# Nanobody variants against a ribonuclease regulator domain

The target was a regulator of ribonuclease activity B domain-containing protein from Sphingomonadales. The site comprised strands bearing several acidic residues, an adjoining helical surface and a C-terminal loop.

Target sequence: MSGPIDPAHLAEEWAIDDEILQNMAAGGDLSHVVREINVQFVGAVADLNKLKNDAAKWGFRSALVSNEDDEWVIELQIDLDTKRETIRELTRKCLEIESEYDIDHDGWGCFACNENGEISDENPA

Starting nanobody (VHH): QLQLVESGGGLVQAGGSMRLSCAASRNIKHLLVGWHRQAPGKQRELVAKIRREETSYADSVKGRFTISRDNTKNTVYLQMNSLKVEDTAVYYCAAVVAKERNDYWGQGTQVTVSS

Computed backbone of the complex, before any changes:
Amino acid sequence: MSGPIDPAHLAEEWAIDDEILQNMAAGGDLSHVVREINVQFVGAVADLNKLKNDAAKWGFRSALVSNEDDEWVIELQIDLDTKRETIRELTRKCLEIESEYDIDHDGWGCFACNENGEISDENPA
Amino acid sequence: QLQLVESGGGLVQAGGSMRLSCAASRNIKHLLVGWHRQAPGKQRELVAKIRREETSYADSVKGRFTISRDNTKNTVYLQMNSLKVEDTAVYYCAAVVAKERNDYWGQGTQVTVSS
Repeated sequence: MSGPIDPAHLAEEWAIDDEILQNMAAGGDLSHVVREINVQFVGAVADLNKLKNDAAKWGFRSALVSNEDDEWVIELQIDLDTKRETIRELTRKCLEIESEYDIDHDGWGCFACNENGEISDENPA
Repeated sequence: QLQLVESGGGLVQAGGSMRLSCAASRNIKHLLVGWHRQAPGKQRELVAKIRREETSYADSVKGRFTISRDNTKNTVYLQMNSLKVEDTAVYYCAAVVAKERNDYWGQGTQVTVSS
């Protein structure tokens, strides 16, 4: 269940995603390979716990709320490839989550993957 | 800004063991941390990764290498057993920081396995 998304905010986030994906590809990432994507949000601990309780509904396989350097963070894991449309849909989902729980999307990251598996020539997030 | 410093590399005979350390300048308990290696003339490859208690390994090192973490020291370890000449490489520690949309790398530590 999601609320309306600000189109300007979505476009900004998609532009950041495009840059990340370009850097990953330049470093040898094979975008069709499924890997663990780590997604983060920050916000009030009560709101983050609401997301934690709903994490599977949004497609995440795990979620953990913690305090890191005096900031409450939720860390979520989902297995996806890094095709542009896959990541664009992930980001749109994250902005829906922002609206639903009144929290802030704080990025995503993963290691780049090549023929031998995950590599780290890139700045994936 | 996160700084990562690897240590523990050196020369070891085939069949031997070695433990690498990756010391972080701040808390990394919530980060995805990986050990990577680059042999001469080869692409850098991930050999092991850890996030919280969840670990995974490249097929070439499964059963021989173990990644672990000591959160009280902000340090991630790579225990390497049954070393082979093909494990010779510079080993790098890296961490993904999603908030900064960036990853951070150590300078690397040389591991040389002699036959």

All structures and binding effects described here were computed, not measured. Numbering is sequential along each chain rather than by an antibody scheme, and substitutions are always in the binder. Each candidate was made from and compared with the template, the best design up to that point.

## CDR contacts with the helical surface and strands

The first candidate carried R101→K in CDR3, where the original contacts were unknown because the starting nanobody could not be placed reliably. The substitution seemed to diminish predicted affinity. The pose remained uncertain, offering no structural explanation.

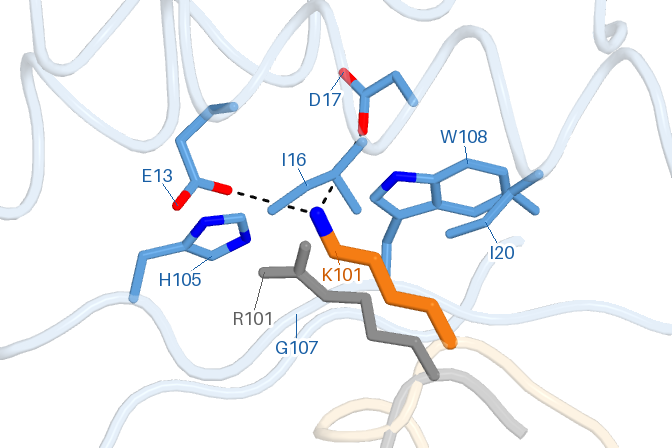
R101→K near target E13, I16 and D17, with the old side chain gray, the new one orange and target residues blue. The close-ups each come from a single predicted structure, whose polar contacts are dashed; the text counts only contacts that most of the models share.

H30→F changed a CDR1 histidine whose contacts were likewise undefined. Predicted affinity was raised, and this candidate became the template. A defined pose emerged with F30 against target L64, S66 and E68, suggesting that the phenyl ring suited this patch better than histidine.

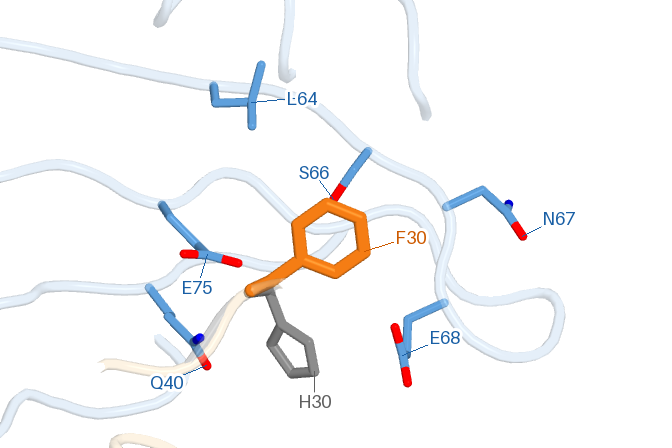
H30→F beside target L64, S66 and E68.

In CDR2, R52→V replaced an arginine that contacted target L64 and formed a salt bridge with E75. Following the substitution, the complex showed impaired binding in the model. The pose became unreliable, plausibly because valine could not supply the charge pair.

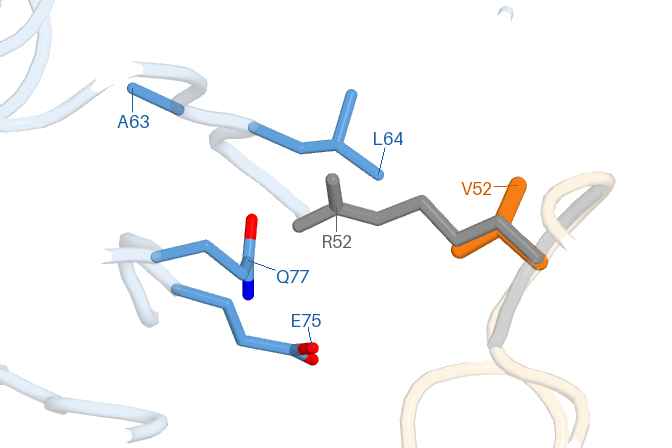
R52→V overlaid on the template's pose, with target L64, E75 and Q77.

A58→L/V96→W/R101→M altered three contacts: A58 grazed target I119, V96 lay against target G109, C110 and F111, and R101 paired with target E13 and D17 while touching I16 and I20. The combination seemed to diminish predicted affinity greatly. No dependable pose remained; crowding by tryptophan and loss of the salt bridges were both possible causes.

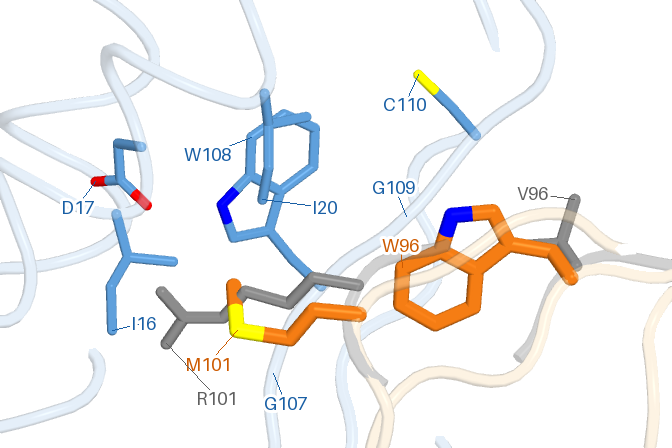
V96→W/R101→M near target D17, I20, G109 and C110.

A98→V enlarged a CDR3 residue resting against target Q40 and W108. Relative to the template, predicted affinity was raised substantially, and the substitution was kept. Valine also reached target G107, probably filling space that alanine left empty. Elsewhere, binder K49 gained target F111, binder R51 moved away from the like-charged target R61, and binder V96 lost target C110.

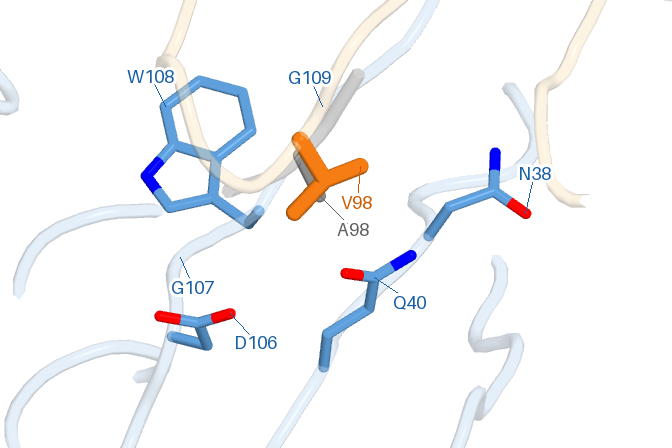
A98→V beside target Q40, G107 and W108.

## CDR2 and the surrounding loops

In R51→N/T55→K/Y57→L, only R51 had steady contacts beforehand: hydrogen bonds to target N38 and Q77 and a salt bridge with E75. The resulting complex showed impaired predicted binding. N51 kept only the N38 bond, and binder K49 lost target F111. Shortening and neutralizing residue 51 was a likely cause, though not isolated.

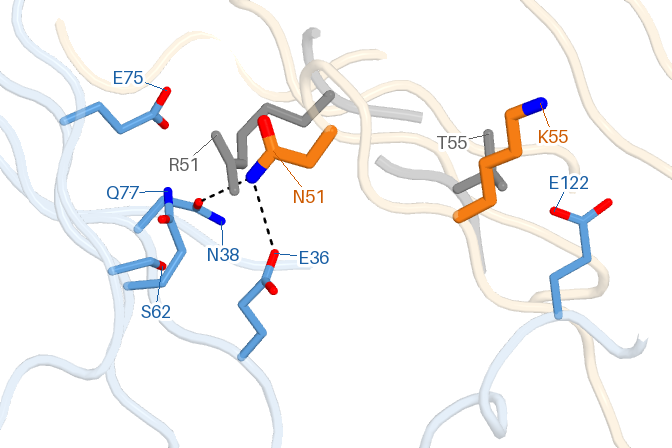
R51→N/T55→K with target N38, E75 and Q77.

F30→R/G34→K/R51→N changed the same arginine along with F30, which touched target E68, and G34, which skimmed target F111. Modelled affinity seemed to fall sharply. The binder could no longer be placed with confidence, perhaps because lysine did not fit in glycine's space, compounding the loss of R51.

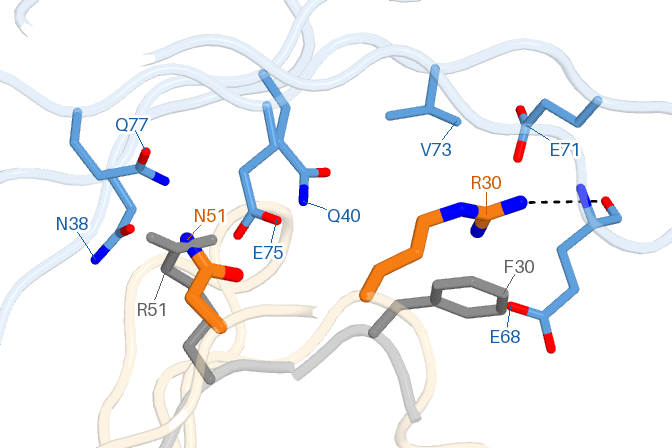
F30→R/R51→N near target N38, E68 and E75.

In T55→N/K99→A/N102→T, K99 had formed a salt bridge with target E71 and contacted D106, while the other two lacked stable partners. Predicted affinity was raised, and all three substitutions were carried forward. N55 lightly touched target D121 and E122, A99 brushed target Q40 and D106, and binder R101 lost target I20. The salt bridge appeared dispensable, but these contacts did not explain the gain.

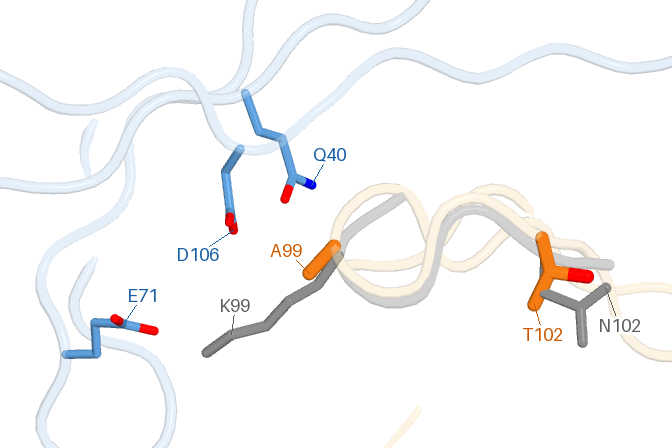
K99→A/N102→T with target Q40, E71 and D106.

N55→D/S56→N/R101→E changed the lightly engaged N55, the S56 contact with target I119 and S120, and R101, which paired with target E13 and touched G107. The modelled complex then showed severely impaired binding. Residues 55 and 56 disengaged, binder Y57 lost its backbone hydrogen bond to target S120, and E101 touched target I20 and G107 without a salt bridge. Added carboxylates probably suited this acidic surface poorly.

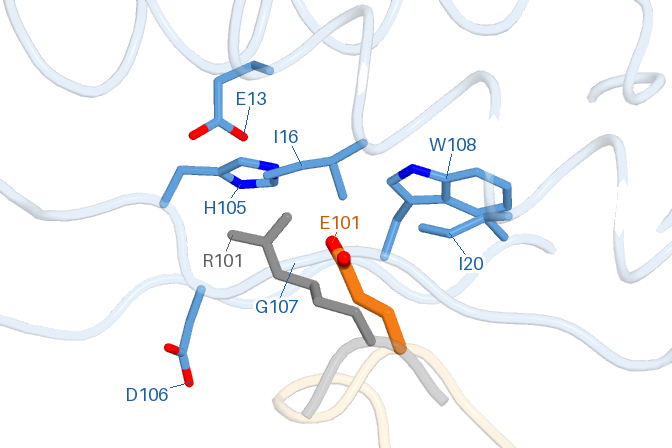
R101→E near target E13, I20 and G107.

Before Y57→H/A58→V/V98→Y, Y57 made that backbone bond and contacted target E122, A58 grazed target I119, and V98 sat against target Q40, G107 and W108. The combination seemed to diminish predicted affinity greatly. Y98 reached target N38 and G109, while residues 57 and 58 lost steady contact and binder L46 and K49 left target I119. A loosened hold on the target loop may have been responsible.

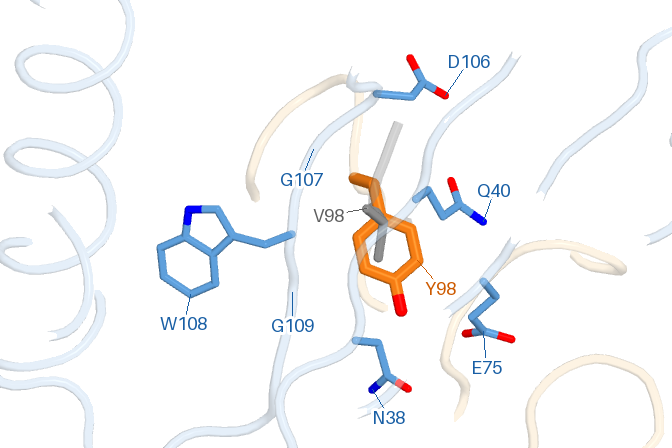
V98→Y among target N38, Q40, W108 and G109.

## Contacts across the strands and C-terminal loop

F30→N replaced the ring lying against target E68. Relative to the template, predicted affinity was raised, and N30 was retained. It preserved the E68 contact, while framework K62 gained target E122. A small polar amide may have suited the neighboring carboxylate better, and a ring was evidently unnecessary here.

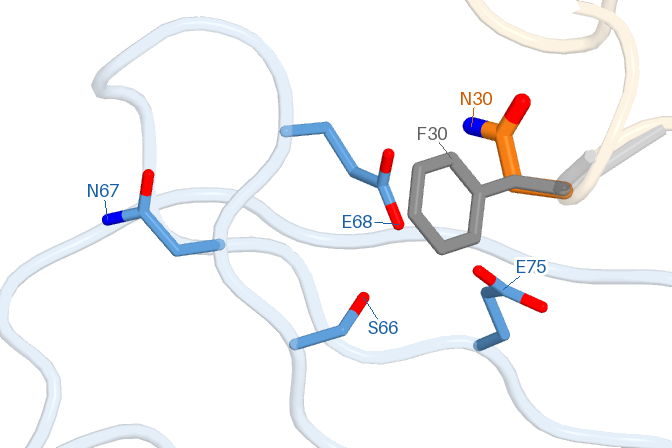
F30→N beside target S66, N67 and E68.

K29→H/A58→D/V98→L altered marginal contacts with target E68 and I119, respectively, and the valine against target Q40, G107 and W108. Following these substitutions, computed binding was strongly impaired. H29 stayed marginal, D58 pressed against target I119, and L98 exchanged target G107 for N38 and G109. Either excess bulk at 98 or a charge beside isoleucine could have contributed.

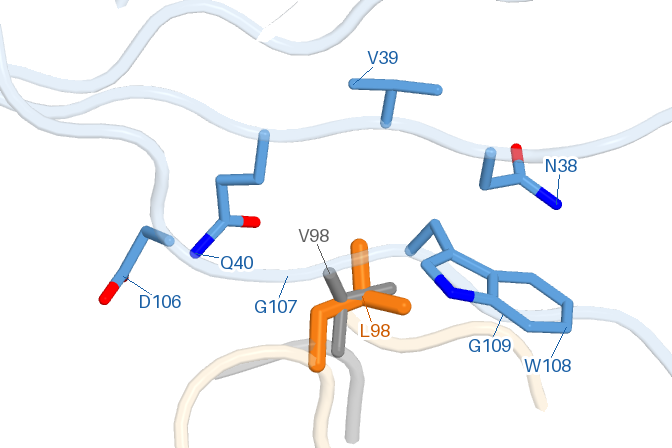
V98→L with target N38, Q40, G107 and W108.

R52→Y replaced an arginine that by now touched target L64, hydrogen-bonded to S66 and formed salt bridges with E68 and E75. It seemed to diminish predicted affinity markedly. Tyrosine kept only L64, and a new hydrogen bond from binder N30 to target E68 apparently could not offset the lost charge pairs.

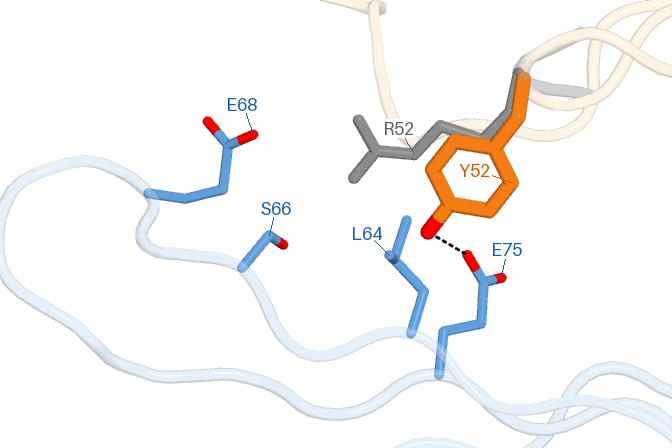
R52→Y beside target L64, S66, E68 and E75.

The next candidate was L32→M/K49→V/R51→M. L32 had touched target F111; K49 had paired with target E36 and E118 and contacted F111 and I119; R51, although near target R61, had bonded to E36, N38 and Q77. Predicted affinity was lowered considerably. The pose shifted, with M32 and V49 still on target F111 and M51 against target E36 and Q77. Nonpolar contact seemed a poor replacement for the salt bridges and hydrogen bonds.

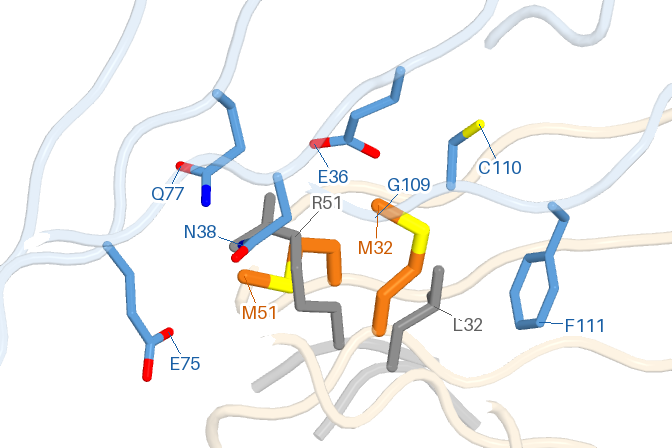
L32→M/R51→M with target E36, Q77 and F111.

L32→N/G34→A/R51→P changed two residues adjoining target F111 and the arginine bonded to target E36, N38 and Q77. The complex showed greatly impaired predicted binding. No reliable pose was found; proline may have distorted CDR2, and asparagine offered a less hydrophobic partner for the target's ring.

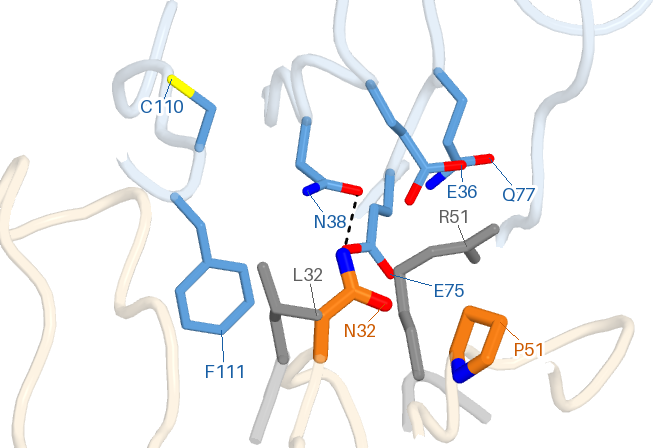
L32→N/R51→P near target E36, N38 and F111.

V98→R alone replaced the valine against target Q40, G107 and W108. Modelled affinity seemed to drop steeply. The binder's placement became uncertain, suggesting that this spot could not accommodate a long, charged side chain despite the target's acidity.

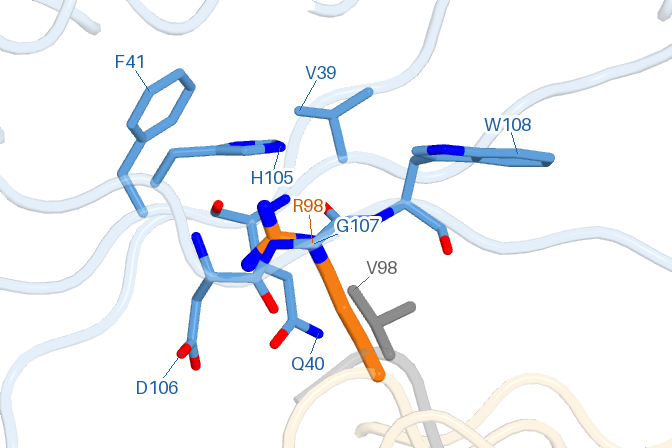
V98→R overlaid on the template's pose, with target Q40, G107 and W108.

R52→N/N55→R/S56→N changed the arginine paired with target E68 and E75, a faint contact with target D121, and the serine against target I119 and S120. Relative to the template, predicted affinity was lowered. N52 retained only target L64, R55 skimmed target E122 and N123, and N56 hydrogen-bonded to the backbone of target D121. An arginine at 55 apparently did not make up for the one removed at 52.

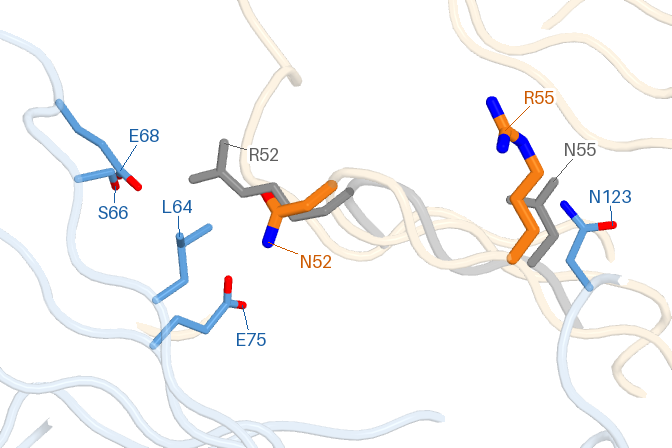
R52→N/N55→R with target L64, E68, E75 and N123.

R52→Y/N55→T/A99→S replaced the same arginine and two peripheral residues, N55 near target D121 and A99 near target Q40 and D106. Afterward, the modelled complex showed severely impaired binding. In a shifted pose, Y52 held target L64 and S66, T55 disengaged and S99 remained peripheral. As with R52→Y alone, the missing salt bridges were the likely cause.

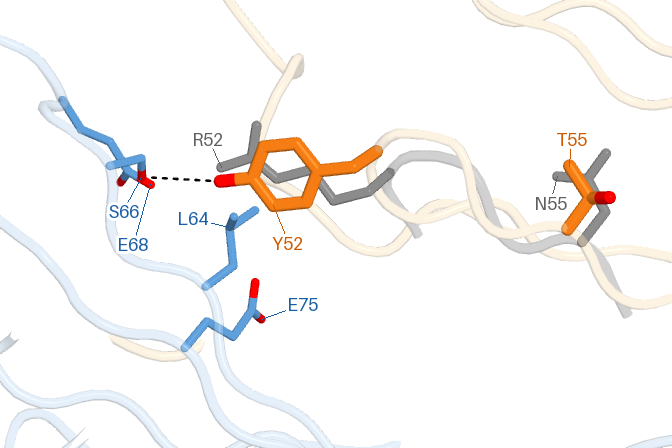
R52→Y/N55→T near target L64, S66, E68 and E75.

R51→Y exchanged only the arginine that paired with target E36 and hydrogen-bonded to N38 and Q77. It seemed to diminish predicted affinity greatly. No trustworthy pose remained, consistent with a rigid, neutral ring failing to reproduce arginine's polar network.

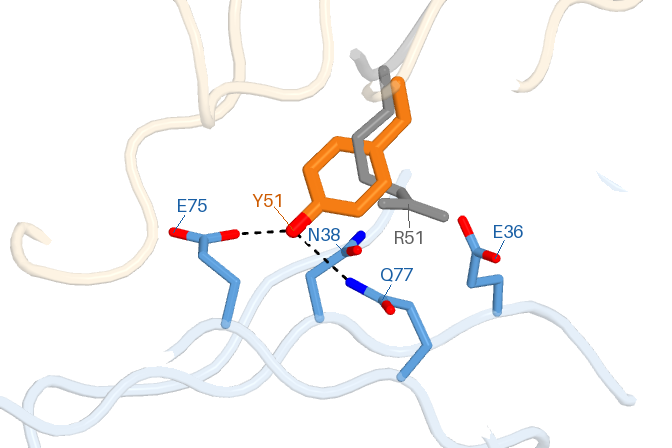
R51→Y beside target E36, N38, E75 and Q77.

## The interface as a whole

The best design was the F30→N candidate, which differed from the start by H30→N/T55→N/A98→V/K99→A/N102→T. It had a confidently modelled interface and was predicted to bind far better than the start.

Final sequence: QLQLVESGGGLVQAGGSMRLSCAASRNIKNLLVGWHRQAPGKQRELVAKIRREENSYADSVKGRFTISRDNTKNTVYLQMNSLKVEDTAVYYCAAVVVAERTDYWGQGTQVTVSS

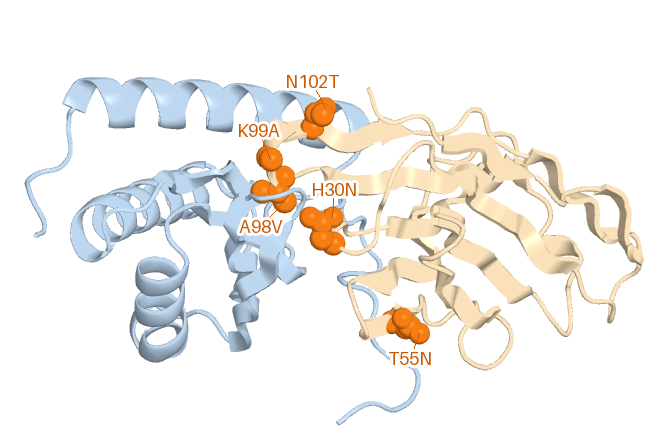
The final complex, with the target pale blue, the binder pale orange and side chains differing from the start as orange spheres.

The predictions favored long, basic side chains facing the target's carboxylates: binder R51 at target E36, N38 and Q77, and binder R52 at target S66, E68 and E75. Binder K49 paired with target E36 and E118, although it was never varied alone. Binder R101 paired with target E13, and even lysine was disfavored there in the starting design.

Compact residues were preferred at two other positions. Valine at 98 fitted target Q40, G107 and W108 better than alanine, and asparagine was the best residue tried at 30, beside target E68. Binder L32, H36, L46, A94 and V96 surrounded target F111, while binder S56, K62 and the Y57 backbone held the loop around target S120.

The predictions argued against removing the CDR2 arginines or placing arginine at 98. Less directly, combined substitutions also disfavored bulkier residues at 34, 96 and 98, and acidic residues at 55, 58 and 101.